Designing a nanobody against a plasmid stabilization protein

The target is a plasmid stabilization protein, or possibly one domain of it, from an unclassified member of the Planctomycetota. The binder is a nanobody (VHH) of 116 residues, numbered sequentially along its chain rather than by an antibody scheme.

Target sequence: MTFYKIVIKPGAERDLKGIDMAVLPRIAGAIDGLASNPRSTNTQKIKGSAEDYRLRVGSYRILYKIYEKEKVVDVFAIKHRREAYR

Starting nanobody: QVQLVESGGGLVQPRGSLRLSCAASGFTFPILSMSWYRQAPGKEREMVSTIYDTIKMTNYSDSVKGRFTISRDNAKNTVYLHMNSLKPEDTAVYYCNAKSYDGNPWGQGTQVTVSS

This is the structural model for those sequences.
């Protein structure tokens, strides 16, 4: 069984502080799941980026990179879906 | 075999303080989160506080926010619940719960009684 180390970047740390307590358990569980499966069916590779991925969790998106050689998942943002977003 | 052992419960006066401990042993994989729940007689078990390891955040129910503090000593694999400004309605059996790849065990509970 291969596990990835999860790293939470400063931007994602700031984003987490703004998340409602009611949603926090679901976000935490989703991030923990990346350690064992960083490429699940709920994951989408971001177009135009070499290693950027998006995981959907309700109205939120967890943005991360996978460093396969190092076995690291680097969570760099957690964003709420926005209508003006593209 | 994974095991959680609570301690520190007891009888305390209103506005008093108490510290609960939950010691974890037998886990092969890192514990992802640890929680305190409580159950008063005739009521359902309810979440009190959770500490998340990966995201390094804590969560509290509205009824205890500002009065209780959860903390973790990784070296001892132990989580604490620091309870201040205690009220009679805090009287309950307090349970520790862990989430891990080894399973999601519960402790046997520790009684907290706040005199009225």
């Amino acid at each position: 069984m291969t596990f990835y180390k999860i790293v939470i970047k400063p931007g994602a740390e700031r984003d987490l502080k703004g998340i409602d307590m009611a949603v926090l358990p679901r976000i935490a569980g989703a991030i923990d799941g990346l350690a064992s499966n960083p490429r699940s069916t709920n994951t989408q590779k971001i177009k135009g980026s070499a290693e950027d991925y998006r995981l959907r969790v309700g109205s939120y998106r967890i943005l991360y990179k996978i460093y396969e050689k190092e076995k690291v998942v680097d969570v760099f943002a957690i964003k709420h879906r926005r209508e003006a977003y593209r | 075999q994974v095991q959680l052992v609570e301690s520190g419960g007891g009888l305390v006066q209103p506005r008093g303080s108490l510290r609960l401990s939950c010691a974890a042993s037998g886990f092969t994989f890192p514990i992802l989160s640890m929680s305190w729940y409580r159950q008063a007689p005739g009521k359902e078990r309810e979440m009190v506080s959770t500490i998340y390891d990966t995201i390094k955040m804590t969560n509290y129910s509205d009824s205890v926010k500002g009065r209780f503090t959860i903390s973790r000593d990784n070296a001892k694999n132990t989580v604490y619940l620091h309870m201040n400004s205690l009220k009679p309605e805090d009287t309950a059996v307090y349970y520790c719960n862990a989430k891990s790849y080894d399973g999601n065990p519960w402790g046997q509970g520790t009684q907290v009684t706040v005199s009225s």

The site is a largely nonpolar, helical surface of the target running from Leu16 through Met21, Leu24, Pro25 and Ala28 to Ile31 and the acidic Asp32, with Phe3, Ile6 and Ile8 nearby. The starting nanobody meets it chiefly with CDR2, flanked by CDR1 and CDR3. Each candidate is made from, and compared with, the best design so far, called the reference. All structures and effects on binding described here are computed, not measured.

The first candidate is I55M. In CDR2, Ile55 lies against the target's Leu16, Leu24, Ala28 and Ile31. Where this substitution is made, predicted affinity falls steeply, and no reliable complex emerges. Methionine is also hydrophobic, but longer and more flexible, so the patch may depend on the compact, branched shape of isoleucine.

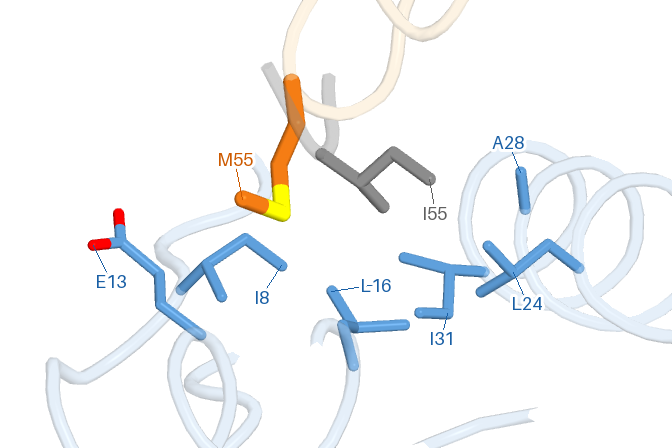
I55M beside the target's Leu16, Leu24, Ala28 and Ile31, with the old side chain gray, the new one orange and target residues blue. Dashes in these pictures mark polar contacts in a single prediction; the description keeps to bonds found in a majority of the models.

L32N changes a CDR1 leucine that rests on the target's Asp32. The result is likely a better binder than the reference. Asn32 keeps that contact, and the binder's Tyr101 now reaches the target's Ala35. A polar amide is plausibly a better neighbor for a carboxylate than a hydrocarbon is. L32N is carried forward.

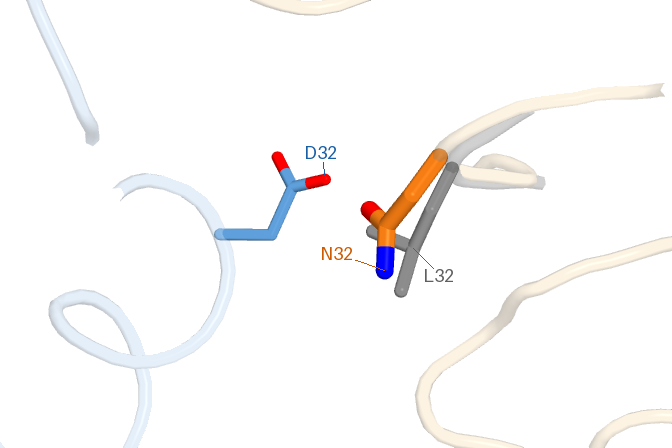
L32N beside the target's Asp32.

Y52L replaces the CDR2 ring that covers the target's Leu24, Pro25 and Ala28. This substitution is predicted to weaken binding greatly. Leucine touches the same residues, but the binder's Thr54 leaves the target's Ile6 and Ile8 for Ile31. In these surroundings, the smaller side chain may let the loop settle less favorably.

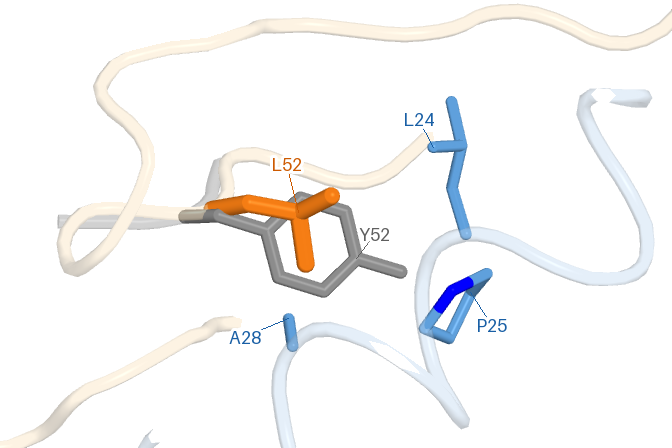
Y52L with the target's Leu24, Pro25 and Ala28.

N32Y+T54Y+I55M+Y101F alters all three CDRs. Asn32 touches the target's Asp32, Thr54 hydrogen-bonds to it while contacting Ile6 and Ile8, and Ile55 meets Leu16 and Leu24. Tyr101 lies against the target's Phe3 and Ala35 and bonds to the Asp32 backbone. The computed effect is to weaken binding severely, leaving the nanobody without a dependable placement. I55M was damaging alone and could be sufficient, so the other substitutions cannot be judged. The reference is unchanged.

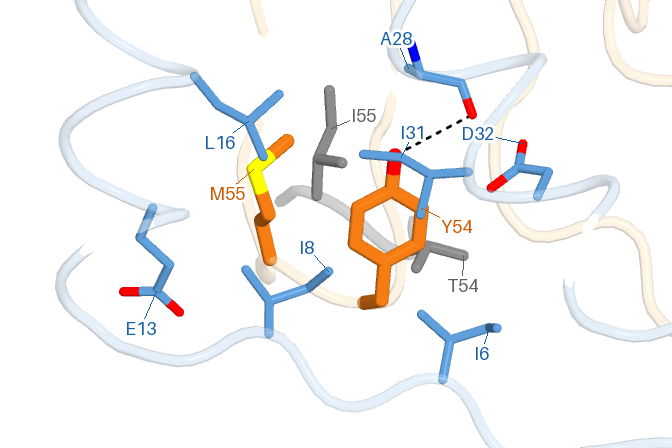
T54Y and I55M among the target's Ile6, Ile8, Leu16, Ala28, Ile31 and Asp32.

S100D puts a negative charge in CDR3, where Ser100 has no lasting contact with the target. Applied to the reference, it disfavors predicted binding. The aspartate finds no partner either, so the contacts do not explain the loss.

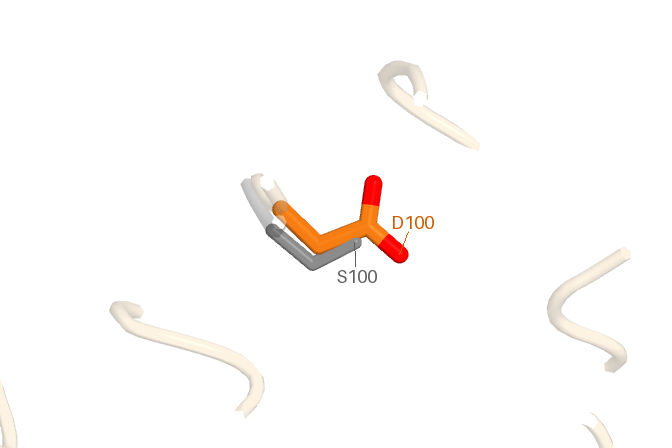
S100D, with no target residue close enough to be drawn.

I55E exchanges the isoleucine lying against the target's Leu16 and Leu24 for glutamate. With this substitution, modelled affinity drops sharply, and the binding arrangement becomes uncertain. Burying a carboxylate among leucines is costly. Since uncharged methionine also fared badly, the position probably demands a particular shape as well as nonpolar character.

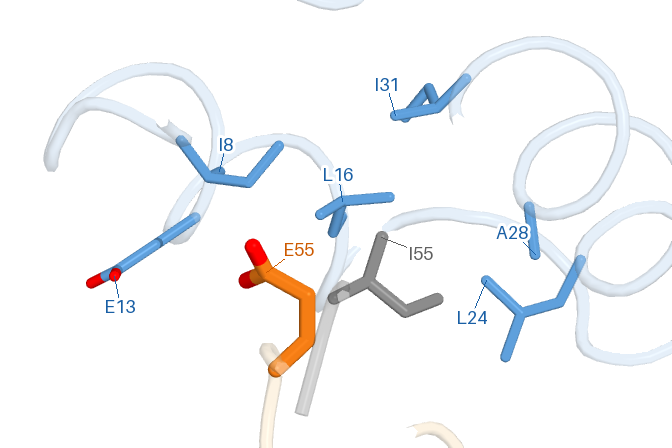
I55E laid onto the earlier design's pose, near the target's Leu16, Leu24, Ala28 and Ile31.

The next candidate is S35M+Y52L+S100D+Y101G. Ser35 in CDR1 and Ser100 make no persistent contact. Tyr52 covers the target's Leu24, Pro25 and Ala28, while Tyr101 holds Phe3, Ala35 and the Asp32 backbone. The combination is expected to bind better than the reference, and the nanobody shifts on the target. Met35 reaches the target's Pro25, framework Met47 meets Met21 and Ala22, and Leu52 keeps the partners of the tyrosine. Thr54 trades the target's Ile6 and Ile8 for Ile31, Phe29 leaves Phe3, and Gly101 has no steady partner.

Y52L and S100D were each unfavorable alone, which shows how much a substitution depends on its context. Giving up the CDR3 contacts may free the nanobody to lean toward the target's Met21 and Pro25, where the binder's methionines offer nonpolar surface. No single substitution can be credited, and all four are carried forward.

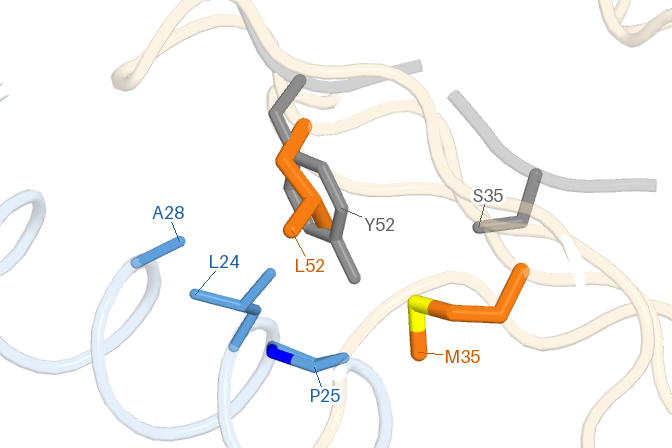
Y52L and S35M with the target's Leu24, Pro25 and Ala28.

F29Y adds a hydroxyl to a CDR1 ring that now makes no regular contact with the target. This substitution leaves predicted binding about as it is. Tyr29 also stays clear of the target, which probably accounts for the tolerance. The reference retains Phe29.

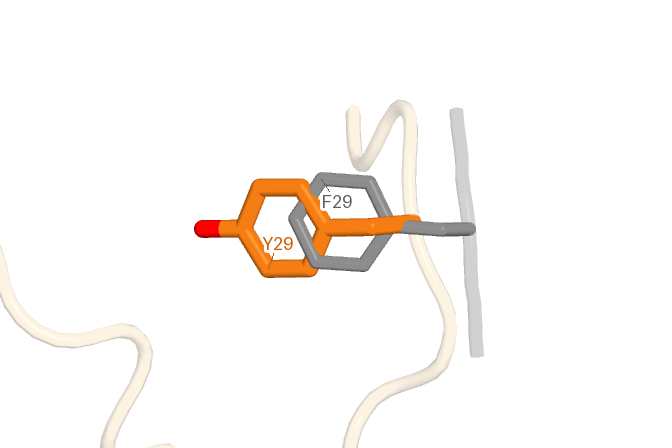
F29Y, with no target residue within drawing range.

N59Y enlarges the CDR2 residue that touches the target's Met21. Its computed effect is to weaken binding markedly. Tyr59 still meets Met21, but the binder's Met35 loses Pro25, and Met47 loses Met21 and Ala22. The ring may act as a wedge, holding this side of the nanobody away from the helix.

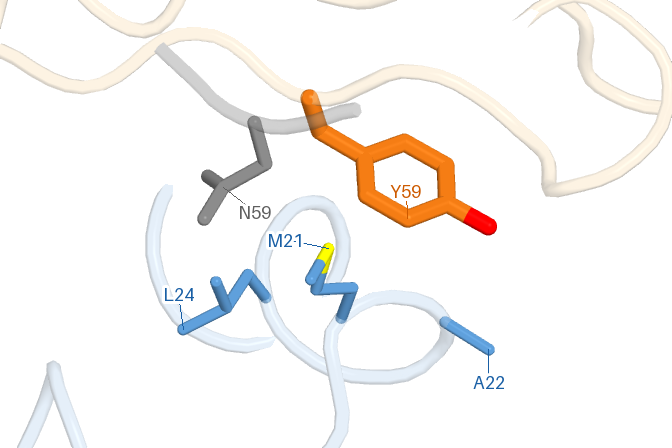
N59Y near the target's Met21, Ala22 and Leu24.

T50G removes a CDR2 side chain that only grazes the target's Met21 and Pro25. Applied to the reference, it strongly disfavors modelled binding. Gly50 has no stable contact, and the binder's Met47 parts from the target's Ala22. Threonine may support its neighbors and stiffen the strand, so a light contact need not mean a dispensable residue.

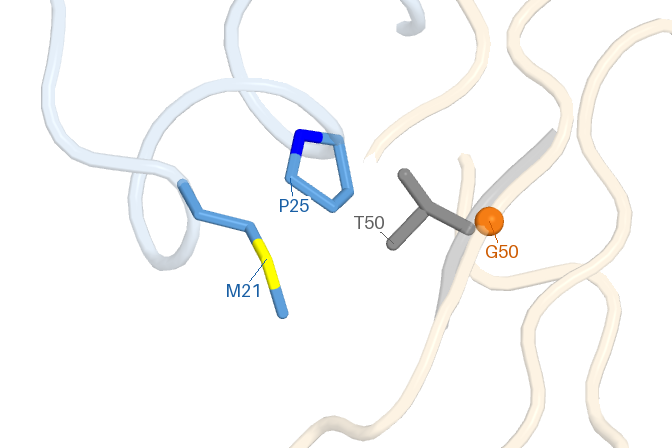
T50G near the target's Met21 and Pro25.

L52P places proline where leucine meets the target's Leu24, Pro25 and Ala28. Here predicted affinity plunges, and no convincing docked structure is obtained. Proline has less reach, restricts the backbone and lacks an amide hydrogen, any of which could disturb CDR2.

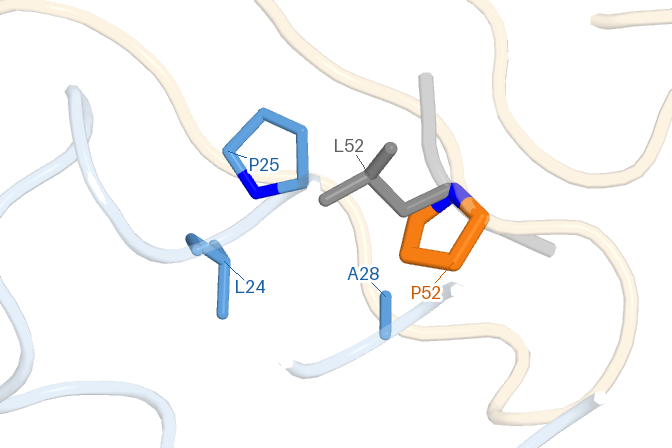
L52P with the target's Leu24, Pro25 and Ala28.

N32R+M35W+I55F+D100E makes four side chains larger. In the reference, Asn32 hydrogen-bonds to the target's Asp32, Met35 touches Pro25, Ile55 contacts Leu16, Leu24 and Ala28, and Asp100 is unengaged. The candidate is likely a far poorer binder, with no trustworthy pose. Arginine could in principle pair with the target's Asp32, but the added bulk may crowd the interface. I55F is a suspect, given the other results at that position, though its effect is not isolated.

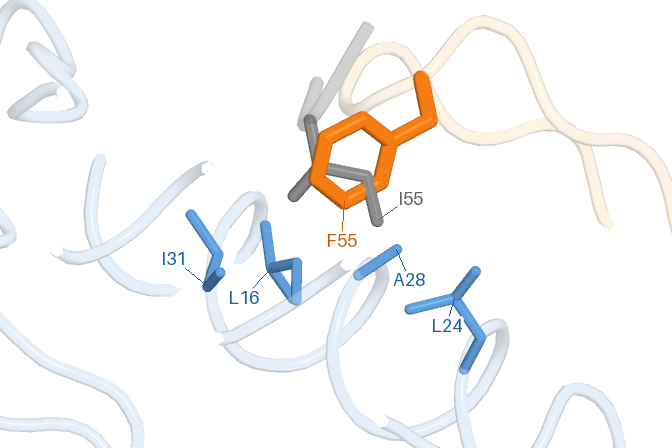
I55F among the target's Leu16, Leu24, Ala28 and Ile31.

S33N changes a CDR1 serine that just brushes the target's Ala28 and Asp32. This substitution is predicted to strengthen binding. Asn33 still touches only lightly, now reaching Gly29 of the target as well. The binder's Phe29 regains Phe3, and Thr54 adds a contact with Ala28. The somewhat larger amide may help seat the neighboring loops, making the benefit mostly indirect. S33N joins the reference.

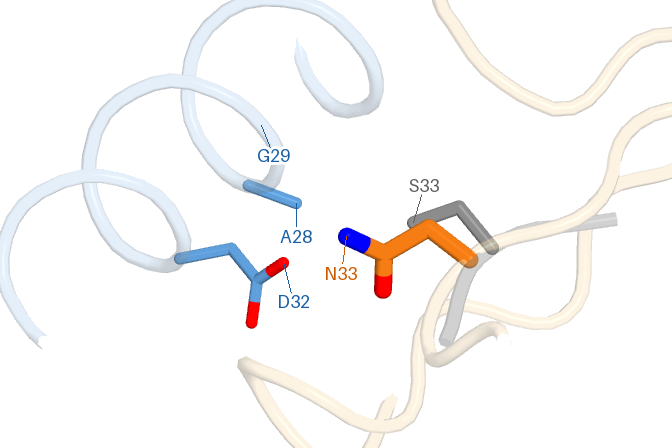
S33N near the target's Ala28, Gly29 and Asp32.

T54Q lengthens a CDR2 residue that lies against the target's Ala28, Ile31 and Asp32 and hydrogen-bonds to the last. Its modelled effect is to weaken binding. Gln54 preserves the hydrogen bond but exchanges Ala28 for Ile6, and the binder's Phe29 loses Phe3. The shorter threonine probably makes the same bond while fitting closer to the helix.

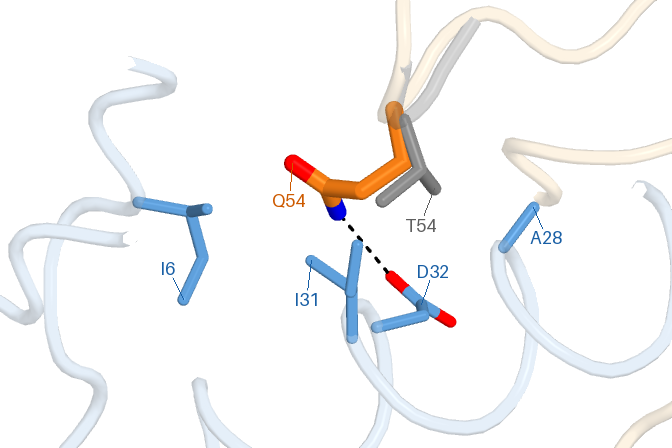
T54Q with the target's Ile6, Ala28, Ile31 and Asp32.

L52V shortens the leucine that spans the target's Leu24, Pro25 and Ala28. Applied to the reference, it heavily disfavors predicted binding. Val52 reaches only Ala28, and the binder's Thr54 and Ile55 both lose that residue. A new hydrogen bond from Asn33 to the target's Asp32 and a contact between Met57 and the target's Lys17 do not compensate. Valine appears too short to cover the center of the site.

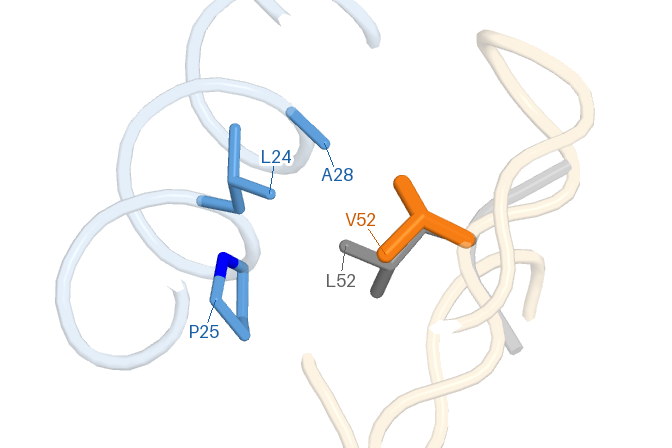
L52V with the target's Leu24, Pro25 and Ala28.

F29Y+N32S+L52Y+N59H spans the interface. Phe29 touches the target's Phe3, Asn32 bonds to Asp32, Leu52 covers Leu24, Pro25 and Ala28, and Asn59 meets Met21. Where these substitutions are made, expected affinity falls a long way. Each new residue keeps those partners, although Ser32 retains only the hydrogen bond. Thr54 gains the target's Ile6 and Ile55 gains Ile31, but the binder's Met35 and Met47 lose Pro25, Met21 and Ala22. The same contacts disappeared with N59Y, suggesting that a ring at 59 interferes, though the restored Tyr52 or the other changes may contribute.

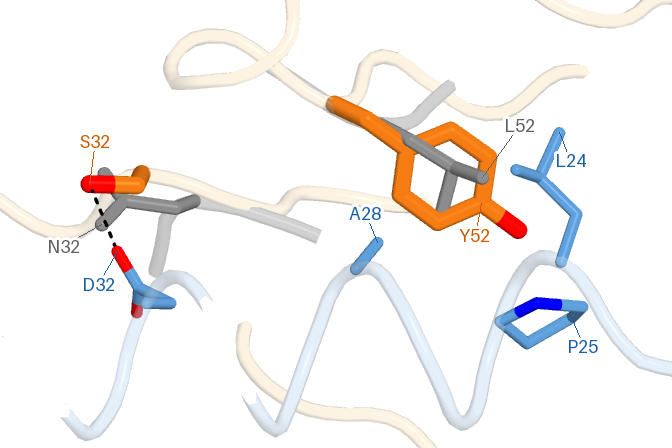
L52Y and N32S with the target's Leu24, Pro25, Ala28 and Asp32.

L52F substitutes phenylalanine for the leucine over the target's Leu24, Pro25 and Ala28. The product is likely a much poorer binder than the reference. Phe52 keeps these partners, and Asn33 packs against the target's Ala28 and bonds to its backbone. However, Thr54 moves from Ala28 to Ile6, and Ile55 loses Leu24. An aromatic ring suited the original pose, but in the shifted one it seems to displace its CDR2 neighbors.

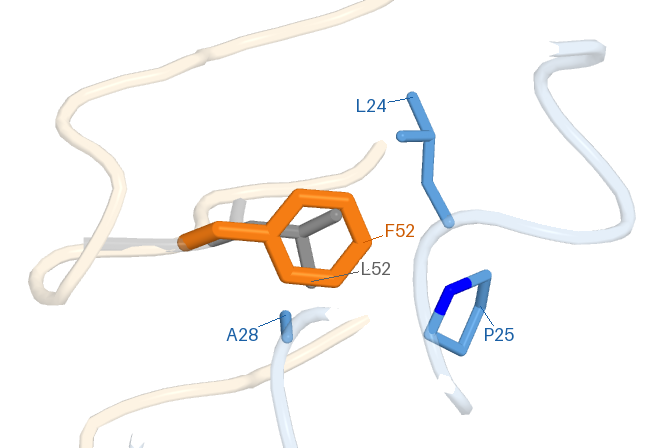
L52F with the target's Leu24, Pro25 and Ala28.

The best design overall is the reference obtained with S33N, which differs from the start by L32N+S33N+S35M+Y52L+S100D+Y101G. It is predicted to bind far better than the starting nanobody, and its interface is modelled with confidence.

Final nanobody: QVQLVESGGGLVQPRGSLRLSCAASGFTFPINNMMWYRQAPGKEREMVSTILDTIKMTNYSDSVKGRFTISRDNAKNTVYLHMNSLKPEDTAVYYCNAKDGDGNPWGQGTQVTVSS

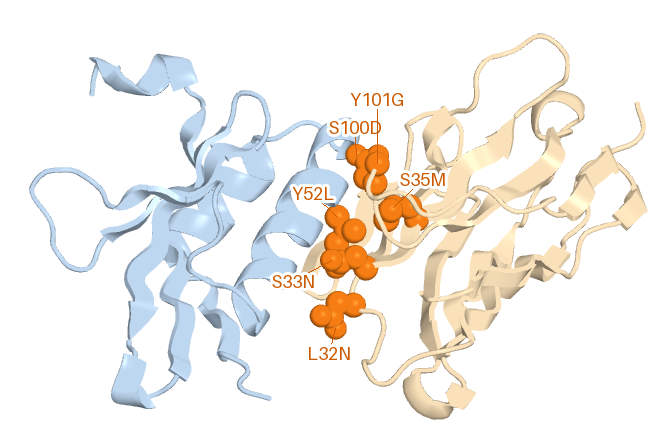
The whole final complex, with the target pale blue, the binder pale orange and side chains that differ from the start shown as orange spheres.

For this target, the predictions favor closely fitted nonpolar side chains along the helical surface. The binder's Leu52 covers the target's Leu24, Pro25 and Ala28, while Ile55 and Met57 meet Leu16 and Leu24. Met35 and Met47 extend the interface over the target's Met21, Ala22 and Pro25, with Asn59 and Thr50 alongside. Around the target's Asp32, they favor small polar residues: Asn32 and Thr54 as hydrogen-bond partners, and Asn33 nearby. Phe29 adds a peripheral contact with the target's Phe3.

The predictions argue against methionine or glutamate at binder position 55, a bulky ring at 59, glycine at 50 and the longer glutamine at 54. Position 52 must match the pose: tyrosine is preferred in the original arrangement, whereas in the final one leucine is preferred to valine, proline or phenylalanine. Leu52 is therefore best kept with Met35, Asp100 and Gly101, the set in which it improved predicted binding.